Target, a DUF1488 domain-containing protein from Chitinolyticbacter meiyuanensis: MNAPIRFALGCSFDFDRNGVAFYATHNGEEILCLVSEEALQEHFGADGGAQAFIDAFEFHRIEIERVAEKRIRNGDQEPIMLVSRDF

Starting binder, a 121-residue nanobody: QVQLVESGGGLVQAGGSLRLSCAASGYISSNTLMGWFRQAPGKEREGVAAMPWDTGTTLYADSVKGRFTISRDKGKNTVYLQMDSLKPEDTATYYCAAFLRSGSIFVYKQWGQGTQVTVSS

This is the structural model for those sequences.
């Protein structure tokens, strides 16, 4: 029931969705997560190009993954989209 | 491989200032993100400030914006955290970190041993 959620170490900037994409694994299934550039700018201080957003994601990874985990356990639909209001 | 040694922590009254230093021994590549993290007892470690070793955007936690400033001196292989207008909630062990990037992946993270900052009310 409360199987562990694990997050992959990598991430990438998704130019189509304008955010940093990252993956979780839960119950043997890979789950796409994304934190919007707007959230990264507003709450995590990112400014600049894709590398700045990736740096902000990694710097705040623990908090971002915690929020994503809550959304995954809530059964929310993929992709798990984290926006400013989620922080 | 780099070794990181923090210094500059201590006891300070609320409203005071401290400057933390992080001396690196060894080469810091241009693909390194340097940062300060902190951890108070019973809490998760949190990011405080970060900057790319080369050029790029500095990052700050919202709780420290306008009060803390990260900087570095490449000649001294050292990163600094100037902490002004300190509050009791800033009390924590502060860690320097070097996150080596390879594209969008951080291939390793090196941590210092930490320096204690205690802010009395």
């Amino acid at each position: 029931m409360n199987a562990p959620i694990r997050f992959a170490l990598g991430c990438s900037f998704d130019f189509d969705r304008n955010g940093v994409a990252f993956y979780a694994t839960h119950n043997g299934e890979e789950i796409l997560c994304l934190v919007s550039e707007e959230a990264l700018q507003e709450h995590f201080g990112a400014d600049g190009g894709a590398q700045a957003f990736i740096d902000a994601f990694e710097f705040h990874r623990i908090e971002i993954e915690r929020v994503a985990e809550k959304r995954i356990r809530n059964g929310d639909q993929e992709p798990i989209m984290l926006v400013s209001r989620d922080f | 491989q780099v070794q990181l040694v923090e210094s500059g922590g201590g006891l300070v009254q609320a409203g005071g200032s401290l400057r933390l230093s992080c001396a690196a021994s060894g080469y810091i590549s241009s693909n390194t993100l340097m940062g300060w993290f902190r951890q108070a007892p019973g809490k998760e470690r949190e990011g405080v400030a970060a900057m790319p070793w080369d050029t790029g955007t500095t990052l700050y936690a919202d709780s420290v914006k306008g009060r803390f400033t990260i900087s570095r001196d490449k000649g001294k292989n050292t990163v600094y955290l100037q902490m002004d207008s300190l509050k009791p909630e800033d009390t924590a062990t502060y860690y320097c970190a070097a996150f080596l990037r390879s594209g969008s992946i951080f291939v390793y993270k090196q941590w210092g041993q930490g320096t204690q900052v205690t802010v009395s009310s």

The site spans helical target residues between Q51 and R66, strand residues S12, F13 and A21 to Y23, and loop residues L9 to C11, F44 and G45. Numbering runs sequentially along each chain, without an antibody scheme. All structures and binding effects are computed, not measured, and may be mistaken. Each step is compared with the baseline, the best design so far. The starting nanobody has no reliable pose, so its contacts are unknown.

## Step 1: A50F/T57H

Two replacements put rings into the binder's CDR2. Taken together, they appear to disfavor predicted binding. The pose remains uncertain, and neither is kept.

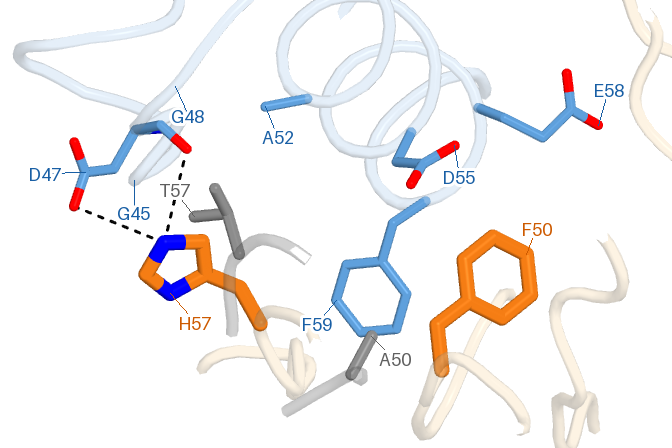
A50F/T57H near target D47, D55 and F59, with old side chains gray, new ones orange and target residues blue. These views use one predicted model apiece and draw its polar contacts as dashes; the text counts only contacts that most of the models share.

## Step 2: A50S

A50S adds a hydroxyl to the same CDR2 alanine. The computed outcome is negative for binding. No contacts are available to explain this, and alanine stays.

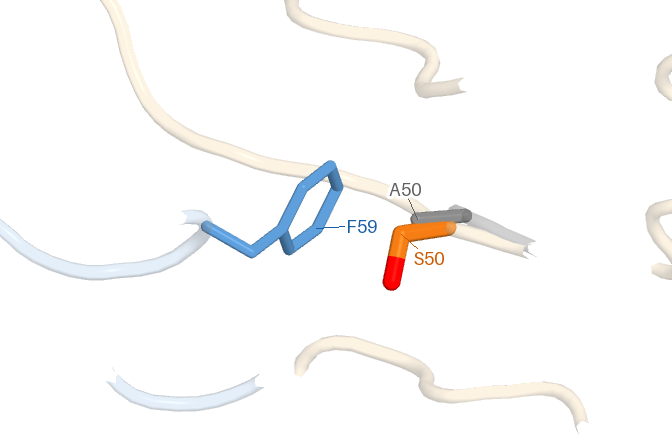
A50S with target F59.

## Step 3: G103K

G103K gives a flexible CDR3 glycine a long, positive side chain. Predicted binding drops. The complex is still unresolved, and glycine is retained.

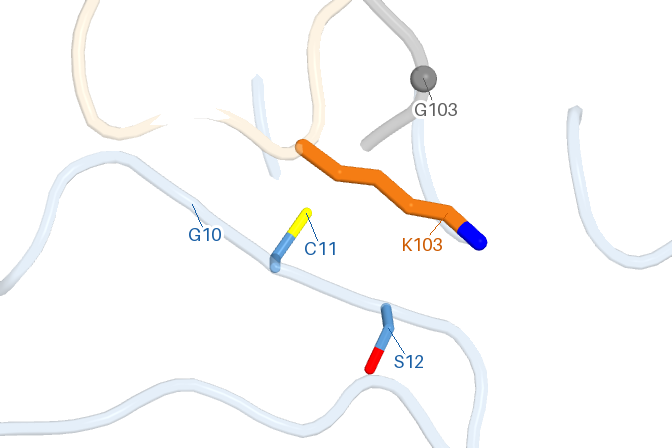
G103K with target G10, C11 and S12, the old binder laid onto the new pose.

## Step 4: T58G/S104N/F106D

These replacements remove a CDR2 side chain and add an amide and an acid to CDR3. They are predicted to leave a poorer binder. Their effects cannot be separated, and all are discarded.

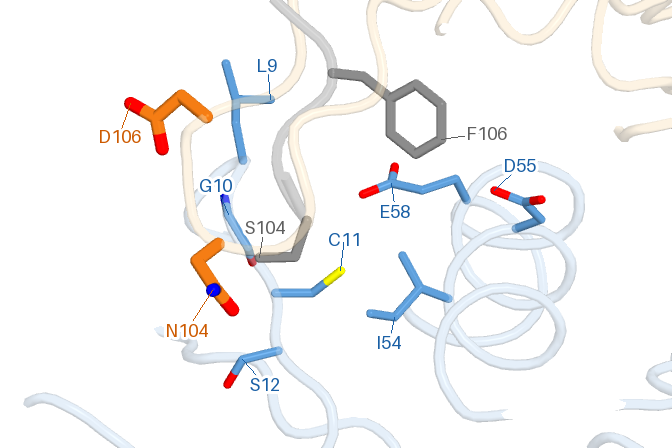
S104N/F106D near target L9 to S12 and E58.

## Step 5: T57H/G103I

The CDR2 histidine is now paired with a branched, hydrophobic residue in CDR3. In the model, the pair appears to disfavor binding. Again no dependable pose emerges, and the baseline stands.

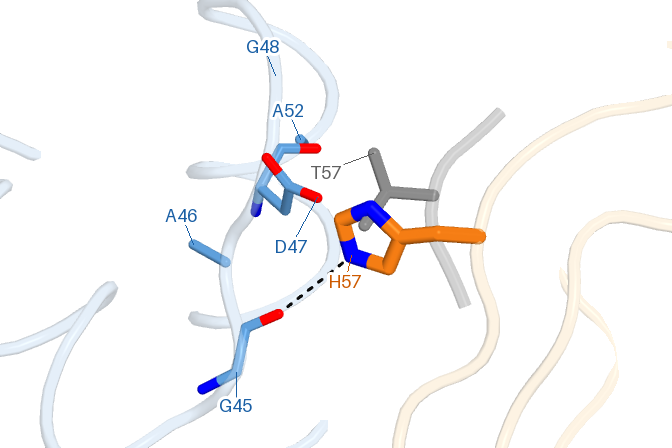
T57H with target G45 to G48 and A52.

## Step 6: L59P

L59P exchanges a CDR2 leucine for proline. Computed binding comes out weaker. Proline restricts the backbone and offers less hydrophobic surface, but without a pose the cause is open. Leucine stays.

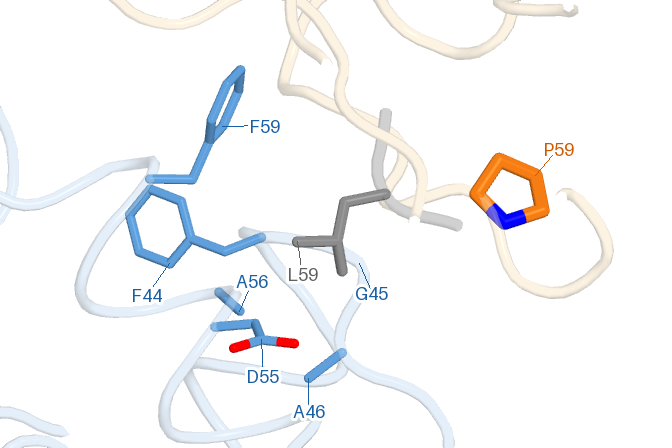
L59P near target G45, D55, A56 and F59.

## Step 7: F99H/R101E

In CDR3, a hydrophobic ring becomes polar and a positive charge becomes negative. Modelled binding falls. No settled interface accounts for the loss, and both replacements are dropped.

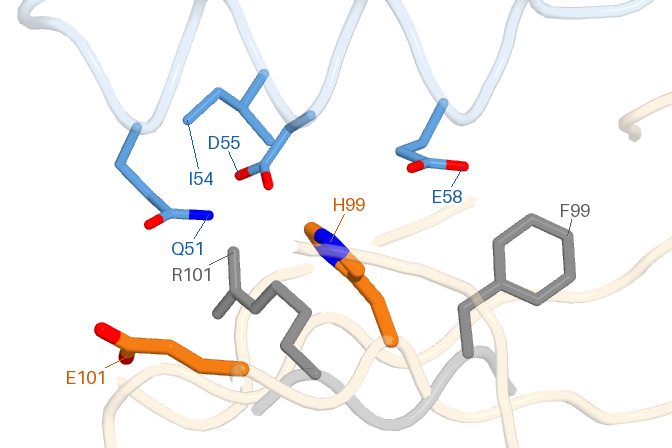
F99H/R101E with target Q51, I54, D55 and E58.

## Step 8: P52N

P52N replaces a CDR2 proline with a small amide. It is predicted to make a better binder. A confident pose now appears, with N52 hydrogen bonding to target D55. Asparagine can donate a hydrogen bond to a carboxylate, which proline cannot, and this plausibly anchors CDR2 to the helix. P52N enters the baseline.

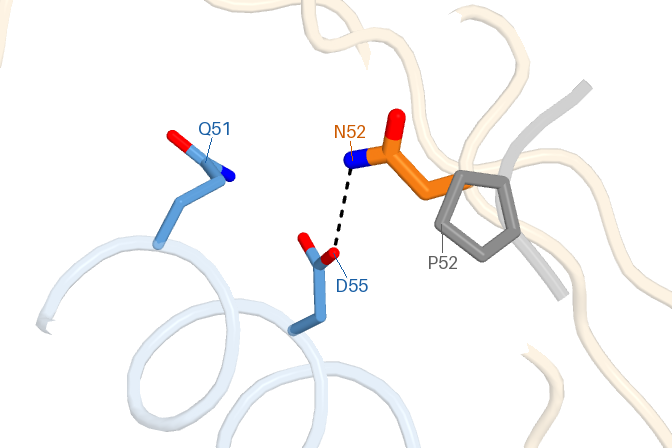
P52N with target Q51 and D55.

## Step 9: V107T

V107T adds polarity to a CDR3 valine that rests against target E58. Taken on its own, it appears neutral for predicted binding. Threonine keeps that contact and adds a hydrogen bond to E58, whose benefit may be offset by the cost of shedding water. Valine stays.

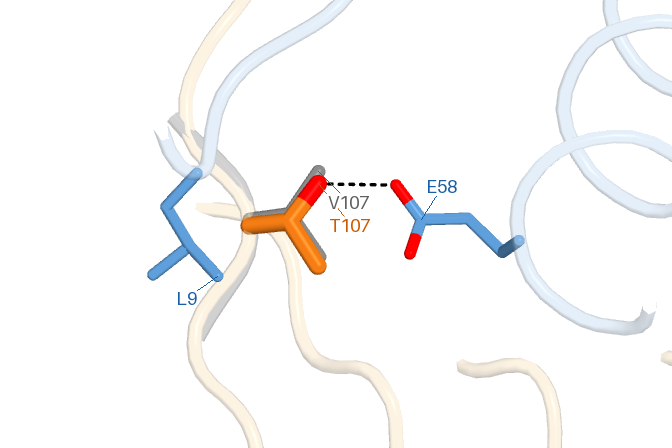
V107T with target L9 and E58.

## Step 10: L59R

Binder L59 lies against target D55, A56 and F59, and L59R makes it longer and charged. The computed outcome is strongly negative for binding. The pose is no longer reliable. Despite the nearby aspartate, this patch probably needs nonpolar packing more than a complementary charge, and leucine is retained.

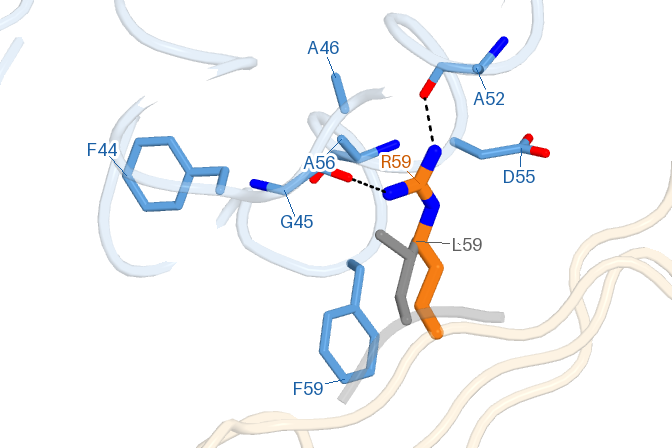
L59R near target D55, A56 and F59.

## Step 11: L59V/S104A

L59V shortens that same leucine, while S104A removes the hydroxyl from a CDR3 serine that only grazes target C11 and S12. Predicted binding drops sharply, and confidence in the pose goes with it. Valine may be too short to reach the helix, although the pairing prevents a firm assignment. Neither is kept.

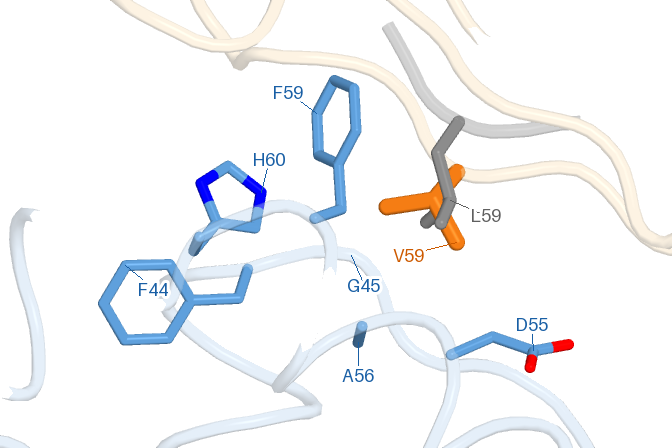
L59V near target D55, A56 and F59.

## Step 12: S104G

S104G removes the serine side chain that brushes target C11 and S12. It is predicted to leave binding about unchanged. Glycine makes no persistent contact, so the serine seems to contribute little. This points, without proof, to L59V as the liability in the previous step. The baseline is unchanged.

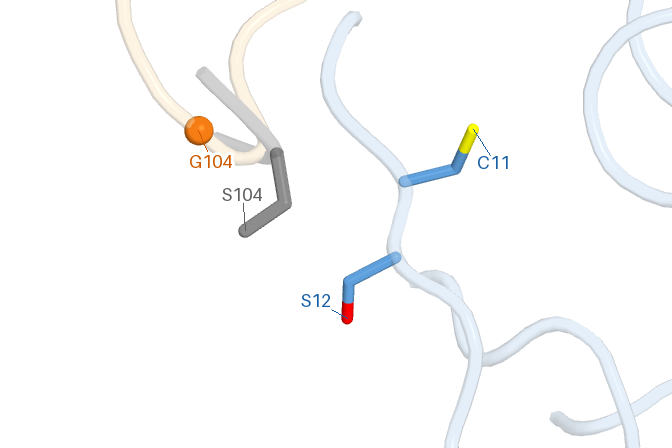
S104G with target C11 and S12.

## Step 13: K109H

In CDR3, K109 holds a positive charge close to the likewise positive target R61. By itself, K109H appears to favor predicted binding strongly. Histidine packs against R61 and hydrogen bonds to target E58, while binder framework residue E44 gains contact with target I62. A mostly neutral ring probably relieves the repulsion while suiting both neighbors. K109H is carried forward.

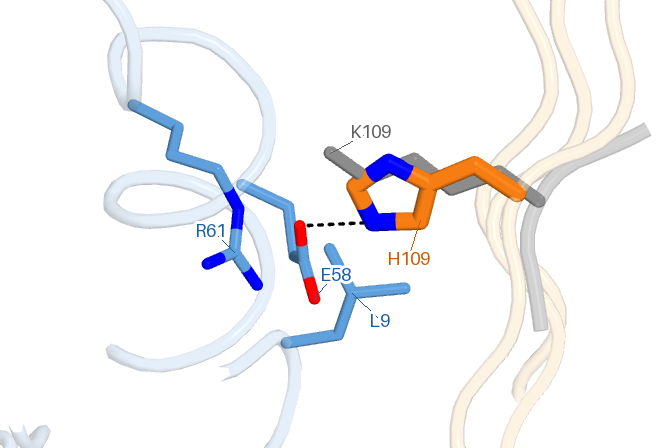
K109H with target L9, E58 and R61.

## Step 14: I105W/F106E/V107T

Of these CDR3 residues, I105 and F106 have no lasting target contact, and V107 now lies against target L9 and G10. The computed outcome of replacing all three is positive for binding.

W105 spreads over target G10, C11, S12, A21, F22 and Y23, and its backbone hydrogen bonds to that of C11. E106 makes no stable contact, and T107 touches only L9. Elsewhere, binder L59 trades target A56 for G45, and binder E44 loses target I62. The broad indole ring is the likeliest source of the gain, as it covers surface that isoleucine leaves unused, but no variant isolates it. All three join the baseline.

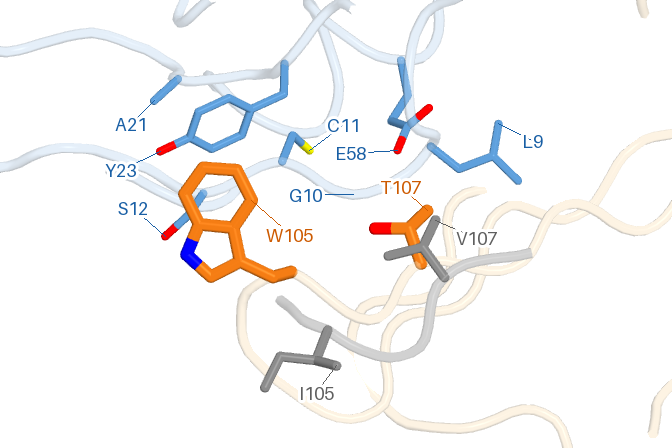
I105W/V107T with target L9 to S12, A21 and Y23.

## Step 15: F99I/R101S

Both replacements shrink CDR3 residues: F99 leans on target E58, and R101 on target I54. Predicted binding rises.

I99 preserves the E58 contact. S101 packs against E58, hydrogen bonds to it, and makes a backbone hydrogen bond to target Q51. Binder G103 gains a backbone hydrogen bond to target S12, and binder E44 meets target I62 and R66. Smaller side chains may let the loop settle closer, though the credit cannot be divided. Both are kept.

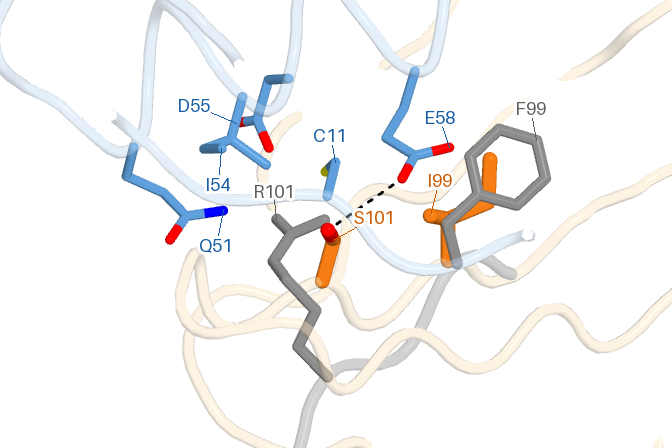
F99I/R101S with target Q51, I54, D55 and E58.

## Step 16: A50F

A50F returns, alone, in a baseline where the alanine contacts target F59. It is predicted to leave a much poorer binder. The pose becomes uncertain, probably because a second ring cannot fit. As serine also fares worse in step 2, the position seems to need both small size and nonpolar character. Alanine stays.

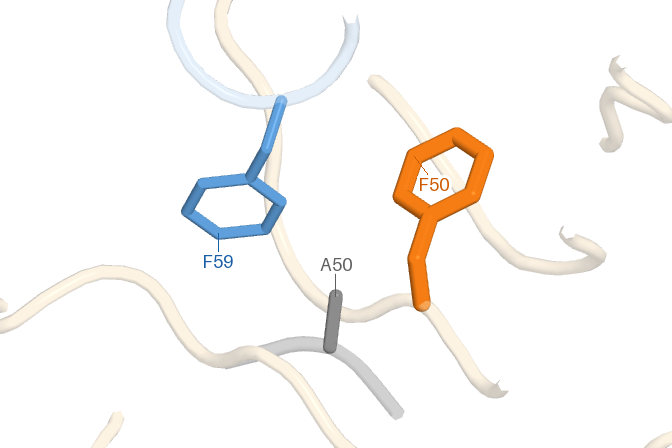
A50F with target F59.

## Step 17: G103P/T107I

Binder G103 hydrogen bonds through its backbone to target S12 and the backbone of F13, while T107 touches target L9. Together, the two replacements appear to disfavor modelled binding heavily.

P103 has no sustained contact, although I107 reaches both L9 and G10. Binder W105 loses its packing and backbone bond with target C11, and binder E44 its packing with target R66. Proline lacks an amide hydrogen and may distort the loop. Neither replacement is isolated, but the losses with lysine and isoleucine at 103 also suggest a need for glycine. Both are discarded.

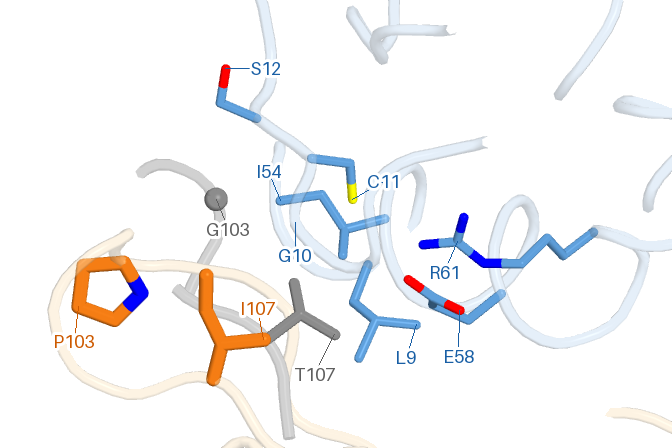
G103P/T107I with target L9 to S12 and E58.

## The final design

The best design is that of step 15, carrying P52N/F99I/R101S/I105W/F106E/V107T/K109H. It has a confidently modelled interface and is predicted to bind far better than the start.

Final sequence: QVQLVESGGGLVQAGGSLRLSCAASGYISSNTLMGWFRQAPGKEREGVAAMNWDTGTTLYADSVKGRFTISRDKGKNTVYLQMDSLKPEDTATYYCAAILSSGSWETYHQWGQGTQVTVSS

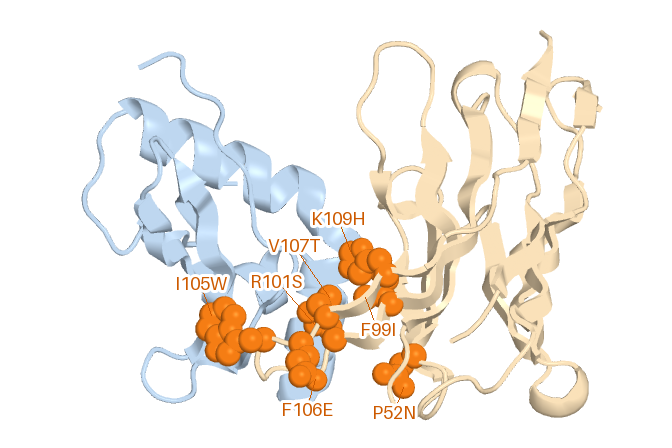
The final complex, with the target pale blue, the binder pale orange and side chains that differ from the start as orange spheres.

## What the target wants

Along the target's helical surface, the predictions favor compact polar partners: binder N52 for target D55, and binder S101 and H109 for target E58, with the histidine also lying against R61. Target F59 calls for nonpolar packing, supplied by a small A50, a full-length L59 and framework F37. Binder N31, L33 and I99 add contacts with target Q51, D55 and E58, respectively, and framework E44 forms a salt bridge with target R66.

On the neighboring loop and strands, the predictions favor glycine at binder 103 for backbone bonding to target S12 and F13, and a broad aromatic at 105 over target G10 to S12 and A21 to Y23, though tryptophan is never tested alone. Binder 104 tolerates serine or glycine, 107 tolerates valine or threonine, and 106 makes no steady contact.

The predictions argue against bulk or polarity at binder 50, against arginine, proline and probably valine at 59, against a side chain at 103, and against a positive charge at 109 beside target R61.